Engineer: What surface does the binder cover? The target is a DUF6306 domain-containing protein from Pseudomonadales: MTTPQSPLNTPEGQAQLLQDLLSAERAGAKVAGESLQQPCTPEQRQLLEQVRQGEIESCKLLLNCLQHLGLEPNKDTGAFYGKAMAIESLDERLPFIDRGQQWVIRKLREYLPGCQDPLLRSELQRMLLIHEENSAASHA

The starting design is a 69-residue minibinder: MSIMEGFTDDEVEILYLGYLAVKEGDEEGAAALAARGYSPKSMAFILDMFDDPLLAELERAYRERQRRR

Structure prediction before any mutation:
């Protein structure tokens, strides 16, 4: 008896996951970049720069995935950007940003075991490592 | 650590050509991207995240990496 295939491994589920991740990464990059325009401690600045780098790199990795599948990015936006920027204090905003990073980590850990496409696996594994590293830095 | 350190030489080139094509209207950049399979829409989506300081970093990284080739 084989187990049922995850909906994430269908072409439709795969596409939706990549678009959802791209929307989140774009929002996260903007949040990190705008946060850097506020007064930051040296530690906060270093963390925000590292997060921003990871978010922008992840968008590039996801673009590679979409192009590999012959897909264009859609314009969907989530609520993350508005919610994050409504938090005025960086001391409170940074943990909120990390919760967004944890969401990405969970989605990638759920998807990758069933991923059969070598390019998607390579790009998304690098994306996973980036987020794990950045989330660890948030707790150091 | 520069944000561009997370990108390969080819990725920096693709991003910079995208900037020229999308934000500067450079037709040669657009043709170079199309030849490599990159659409203006995809590049505009990524470049929307770049503010002026980051674009300056991108240009500097591009020129530095071109000198090393």
């Amino acid at each position: 008896m084989t187990t049922p295939q995850s909906p994430l491994n269908t072409p439709e589920g795969q596409a939706q996951l990549l678009q959802d991740l791209l929307s989140a990464e774009r929002a996260g990059a903007k949040v990190a970049g705008e946060s850097l325009q506020q007064p930051c401690t040296p530690e906060q600045r270093q963390l925000l720069e590292q997060v921003r780098q990871g978010e922008i790199e992840s968008c590039k990795l996801l673009l590679n995935c979409l192009q590999h599948l012959g897909l264009e990015p859609n314009k969907d936006t989530g609520a993350f950007y508005g919610k994050a920027m409504a938090i005025e204090s960086l001391d409170e905003r940074l943990p909120f940003i990390d919760r967004g990073q944890q969401w990405v980590i969970r989605k990638l850990r759920e998807y990758l075991p069933g991923c059969q496409d070598p390019l998607l696996r390579s790009e998304l594994q690098r994306m996973l490592l980036i987020h794990e590293e950045n989330s660890a830095a948030s707790h150091a | 650590m520069s944000i561009m350190e997370g990108f390969t030489d080819d990725e920096v080139e693709i991003l910079y050509l995208g900037y020229l094509a999308v934000k500067e209207g450079d037709e040669e950049g657009a043709a170079a991207l199309a030849a490599r399979g990159y659409s203006p829409k995809s590049m505009a989506f990524i470049l929307d995240m770049f503010d002026d300081p980051l674009l300056a970093e991108l240009e500097r990284a591009y020129r530095e990496r071109q000198r090393r080739r």

Analyst: A mostly helical face, where the target's nonpolar Ala29, Ile56, Cys59 and Leu63 lie among its positively charged Arg26, Lys30, Arg52 and Lys60. The binder covers it mainly with helix 3 and loops. All structures and binding effects here are computed, not measured.

Engineer: Is the binder swap Glu11Gln tolerated without loss of affinity?

Analyst: No, predicted affinity is lost. Glu11, in helix 1, rests against target Lys60, and the mutant has no reliable pose. Glutamine is similar in size, so the negative charge probably matters.

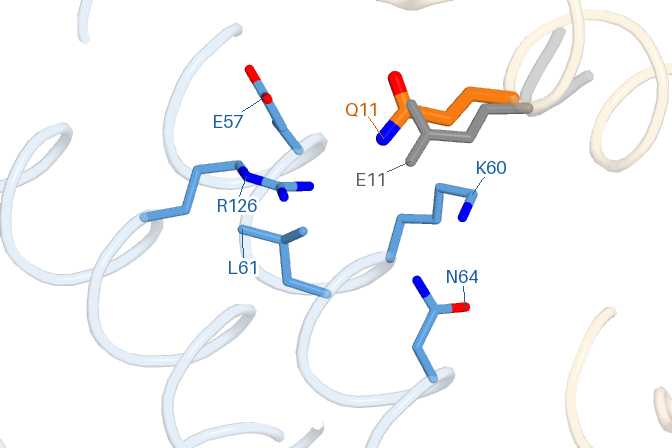
Glu11Gln, with the old side chain gray, the new one orange, and target residues including Lys60 and Asn64 blue. In every panel, a dashed line is a polar contact in that particular model; the description keeps to bonds found in a majority of the models.

Engineer: If Gly6Asp, Ile14Ser and Phe50Tyr were made, would binding suffer?

Analyst: Yes, predicted binding suffers, and the mutant cannot be placed confidently. Loop residue Gly6 grazes target Gln53 and Glu57, Ile14 in helix 1 has no steady contact, and loop residue Phe50 leans on target Ile56. No single swap can be blamed.

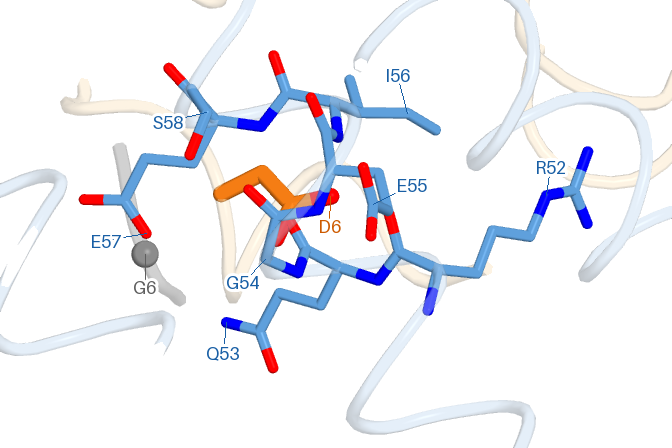
Gly6Asp, laid onto the earlier pose, near target Gln53 and Glu57.

Engineer: True or false: Ser42Ala costs some binding.

Analyst: True, binding is predicted to drop. This helix 3 position still touches target Leu63 and Pro73, but alanine lacks the hydroxyl that hydrogen-bonds to target Glu72, which may explain the cost.

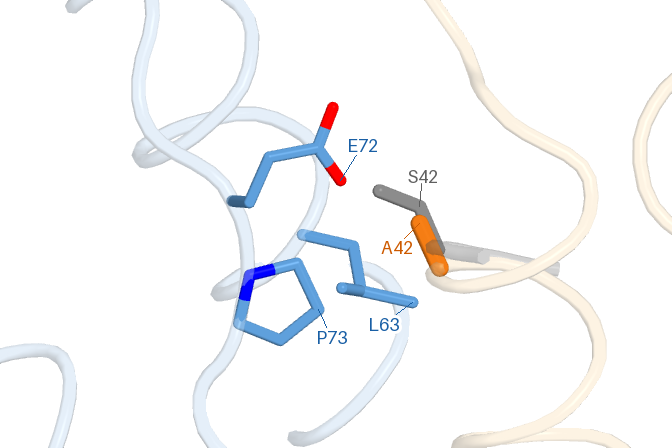
Ser42Ala beside target Leu63, Glu72 and Pro73.

Engineer: Is Phe45Trp with Met49Lys and Leu54Tyr a gain or a loss?

Analyst: A large predicted loss, with no dependable pose. In helix 3, Phe45 contacts target Leu22, Arg26 and Pro73, and Met49 contacts target Arg26, Ala29 and Cys59. Leu54, in helix 4, only brushes the target. Lysine plausibly suits a nonpolar patch with a positive rim poorly, but its effect is not isolated.

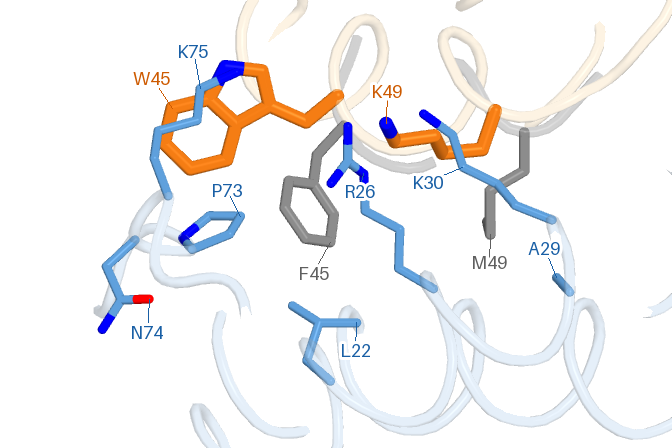
Phe45Trp and Met49Lys, laid onto the earlier pose, near target Arg26, Ala29 and Pro73.

Engineer: Does the binder bind better or worse after Tyr38Leu, Ile46Leu and Met49Leu?

Analyst: Far better, by prediction, and this becomes the running best. Loop position 38 trades a hydrogen bond to target Asn64 for packing against it and target Leu63. In helix 3, Leu46 adds target Cys59, and Leu49 adds target Lys30 and Ile56. Better nonpolar fit seems to outweigh lost hydrogen bonds, including those to target Glu72, though the credit belongs to the set.

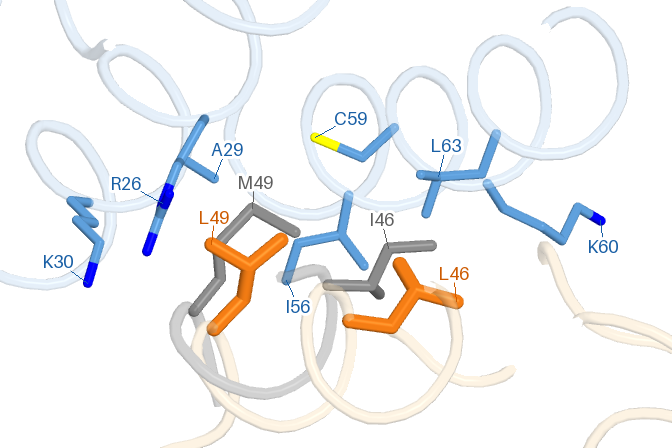
Met49Leu and Ile46Leu among target Lys30, Ile56, Cys59 and Leu63.

Engineer: Does Ser42Tyr with Phe45Tyr and Asp48Asn sacrifice binding strength?

Analyst: Yes, computed strength falls. Both tyrosines hydrogen-bond to the target backbone, at Leu71 and Asn74 respectively, but position 48, also in helix 3, loses its salt bridges to target Arg26 and Lys30. Those charge pairs may be worth more than the new bonds.

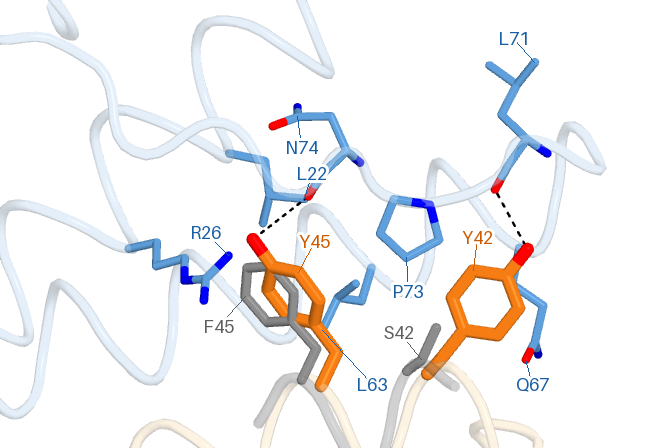
Phe45Tyr and Ser42Tyr near target Leu63, Leu71, Pro73 and Asn74.

Engineer: Is Glu5Ala tolerated without loss of affinity?

Analyst: Yes, predicted affinity is about unchanged. Either side chain at this loop position only skims target Gln53, so little seems at stake. The swap is not kept.

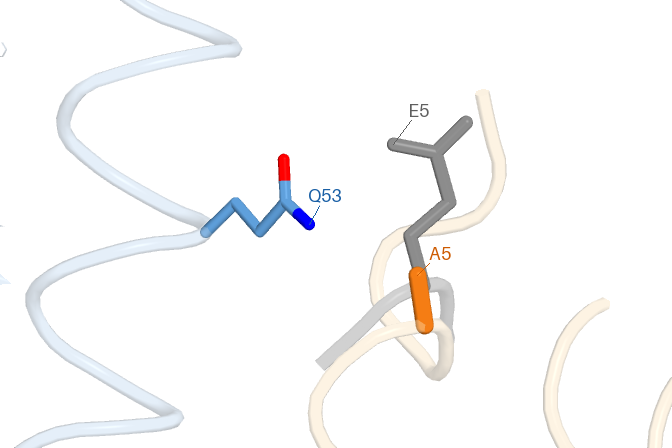
Glu5Ala near target Gln53.

Engineer: If Asp51Glu were made, would binding suffer?

Analyst: Yes, modelled binding suffers greatly. This loop position keeps its salt bridge to target Arg52, while binder Ile3 loses that arginine and binder Leu38 loses target Asn64. The longer side chain may shift the fit, but the contacts hardly explain so large a drop.

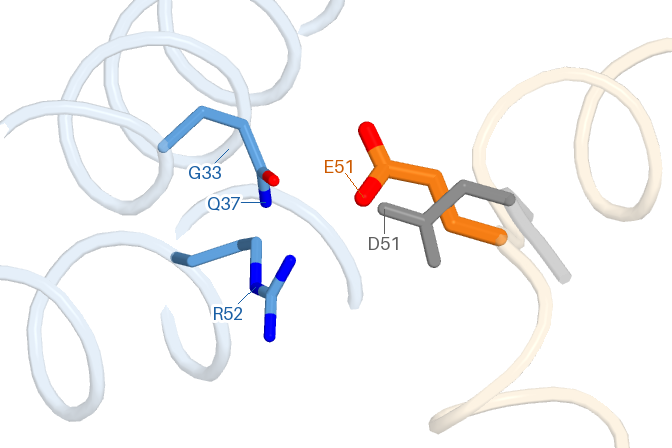
Asp51Glu near target Gln37 and Arg52.

Engineer: True or false: Leu49Tyr costs some binding.

Analyst: True, the predicted loss is large, and no trustworthy pose emerges. Leu49 nestles among target Arg26, Ala29, Lys30, Ile56 and Cys59, probably too snug a space for a hydroxyl-bearing ring.

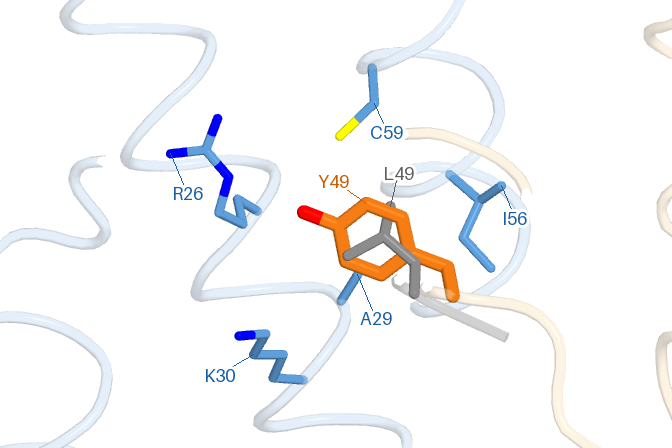
Leu49Tyr among target Ala29, Ile56 and Cys59.

Engineer: Is Asp51Trp a gain or a loss?

Analyst: A large computed loss, with the pose uncertain. Bulky, uncharged tryptophan cannot replace the salt bridge to target Arg52. Given the glutamate result, the position seems to need both negative charge and a short reach.

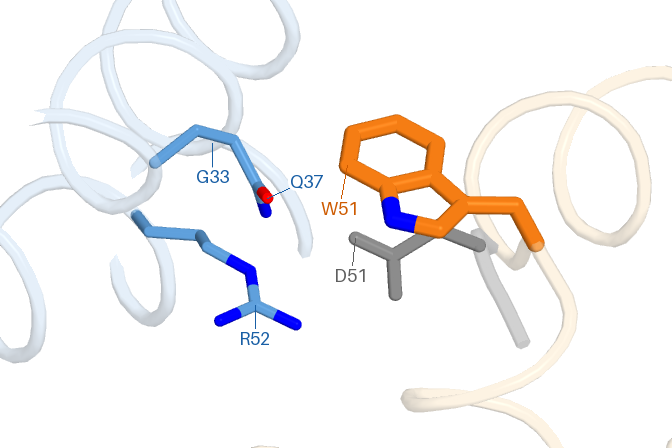
Asp51Trp near target Gly33, Gln37 and Arg52.

Engineer: Is binding better or worse after Phe45Leu?

Analyst: Better, as modelled, making this the running best. The ring touches target Leu22, Arg26, Cys59, Leu63 and Pro73, whereas leucine settles against target Pro73 and Lys75. Binder Lys41 gains packing on target Pro73, and binder Leu54 on target Arg52, though binder Ile3 and Leu46 lose some. Perhaps the smaller side chain lets helix 3 sit more comfortably.

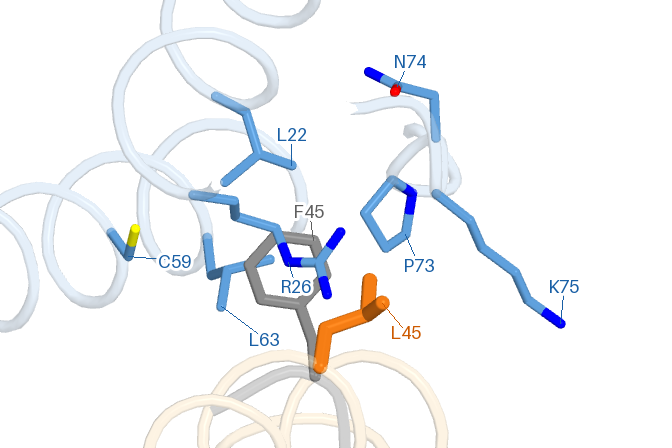
Phe45Leu near target Leu22, Arg26, Pro73 and Lys75.

Engineer: Does Gly6Pro with Tyr19His and Leu38Trp sacrifice binding strength?

Analyst: No, predicted strength is roughly preserved. Pro6 retains a backbone hydrogen bond to target Lys60 and touches target Glu57. Position 19, in helix 1, makes no lasting contact either way. Trp38 leaves target Leu63 for Lys60 and hydrogen-bonds to target Asn64. None is carried forward.

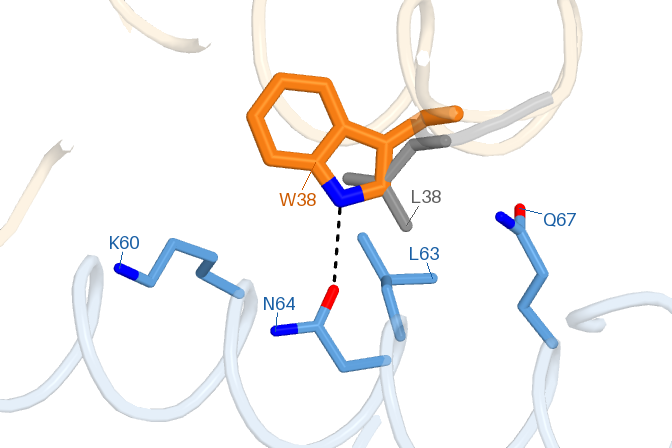
Leu38Trp near target Lys60, Leu63 and Asn64.

Engineer: Is Leu38Trp alone tolerated without loss of affinity?

Analyst: Yes, expected affinity is about the same. Tryptophan again lies against target Lys60 and bonds to target Asn64, apparently an even trade for leucine's packing in this design. The running best keeps Leu38.

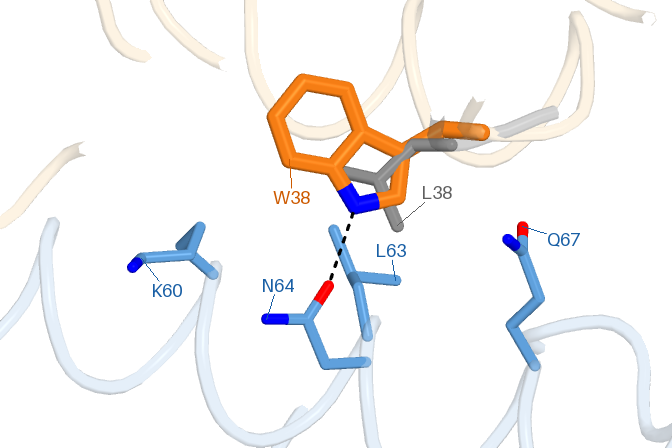
Leu38Trp beside target Lys60, Asn64 and Gln67.

Engineer: If Asp48Thr, Leu49Ile and Asp51Arg were made, would binding suffer?

Analyst: Yes, predicted binding falls sharply, with no convincing pose. The acids that pair with target Arg26, Lys30 and Arg52 are gone, and binder Arg51 may be repelled. Isoleucine also moves the branch point of the side chain lying against target Ile56 and Cys59. These effects cannot be separated.

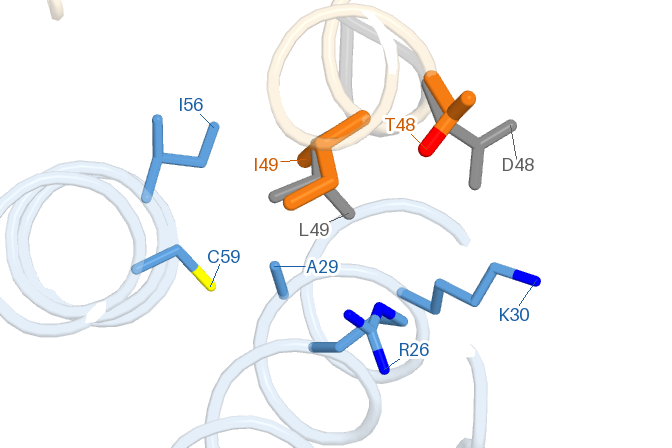
Leu49Ile and Asp48Thr near target Arg26, Lys30 and Ile56.

Engineer: True or false: Phe7Leu with Ser42Asp and Leu49Met costs some binding.

Analyst: True, the computed cost is large and the placement unreliable. Loop residue Phe7 lies against target Lys60, Ser42 against target Leu63, and Leu49 in the patch around target Cys59. Losing the ring, putting a charge beside a nonpolar residue or restoring flexible methionine could each contribute.

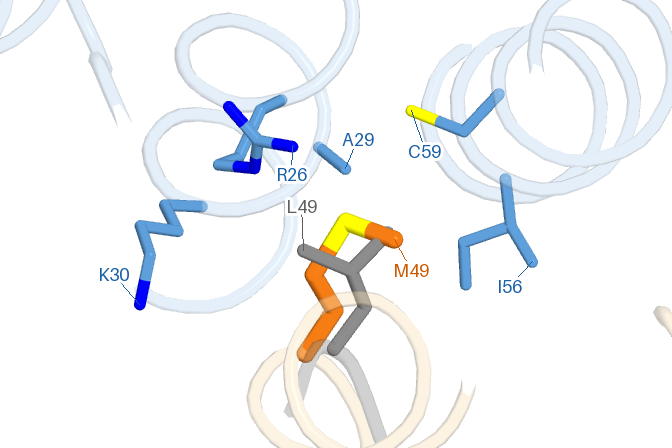
Leu49Met among target Ala29, Lys30, Ile56 and Cys59.

Engineer: Is Pro40Val a gain or a loss?

Analyst: A predicted gain, and it joins the running best. Neither residue steadily touches the target, so contacts do not explain it. Replacing proline's rigid ring might let the start of helix 3 adjust.

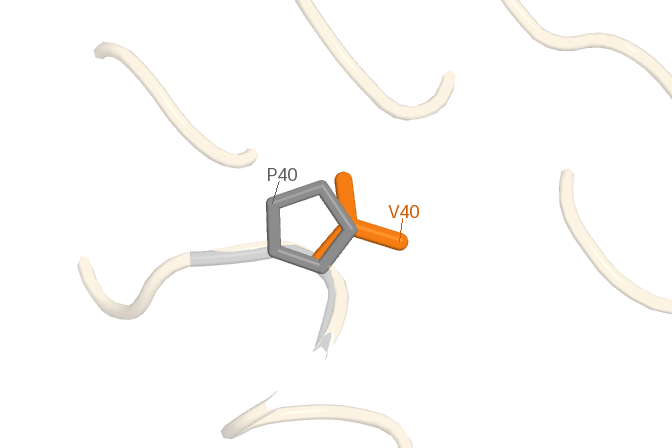
Pro40Val, with no target residue close enough to be drawn.

Engineer: With Val40 in place, is binding better or worse after Leu38Trp?

Analyst: Far worse, by prediction, so Leu38 stays. Leucine contacts target Leu63 and Asn64, while tryptophan now meets target Lys60 and Leu63 without the Asn64 hydrogen bond. Binder Ser2 and Gly6 also lose backbone bonds to target Gln53 and Lys60. Since the same swap is neutral with Pro40, tolerance for the large ring seems to depend on nearby binder residues.

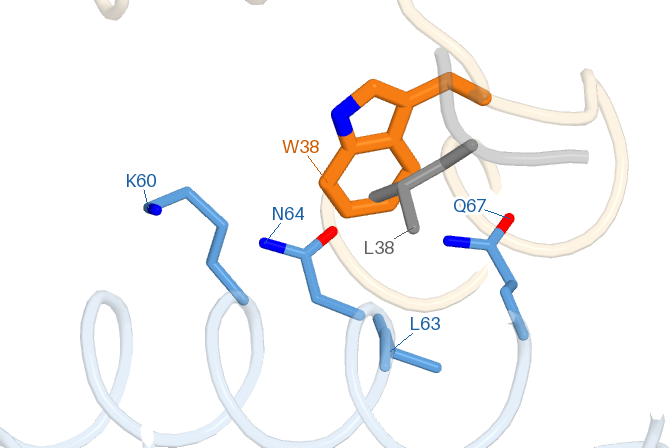
Leu38Trp near target Lys60, Leu63, Asn64 and Gln67.

Engineer: Which design is best overall?

Analyst: The one carrying Tyr38Leu, Pro40Val, Phe45Leu, Ile46Leu and Met49Leu. It is predicted to bind far better than the start, with a confidently modelled interface: MSIMEGFTDDEVEILYLGYLAVKEGDEEGAAALAARGLSVKSMALLLDLFDDPLLAELERAYRERQRRR

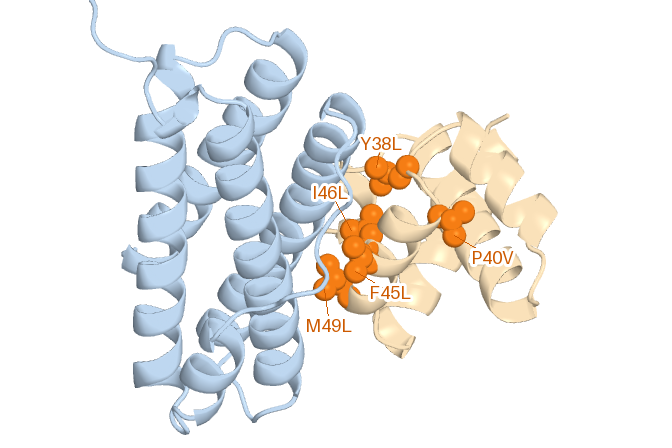
The final complex, with the target pale blue, the binder pale orange, and side chains that differ from the start as orange spheres.

Engineer: What does this target want from a binder?

Analyst: The predictions favor medium-sized nonpolar side chains bordered by acids. Binder Leu49 fills the patch around target Ala29, Ile56 and Cys59, while binder Leu38, Leu45 and Leu46 meet target Leu63, Pro73 and Lys60, respectively. Binder Phe7 and Phe50 add packing, Ser42 stays small and polar, and valine is preferred to proline at position 40.

At the rim, binder Glu11 pairs with target Lys60, Asp48 with target Arg26 and Lys30, and Asp51 with target Arg52. The predictions argue against removing those charges, lengthening the side chain at binder position 51 or putting tyrosine at 49. Tryptophan at 38 is neutral at best, and extra contacts alone do not guarantee stronger predicted binding.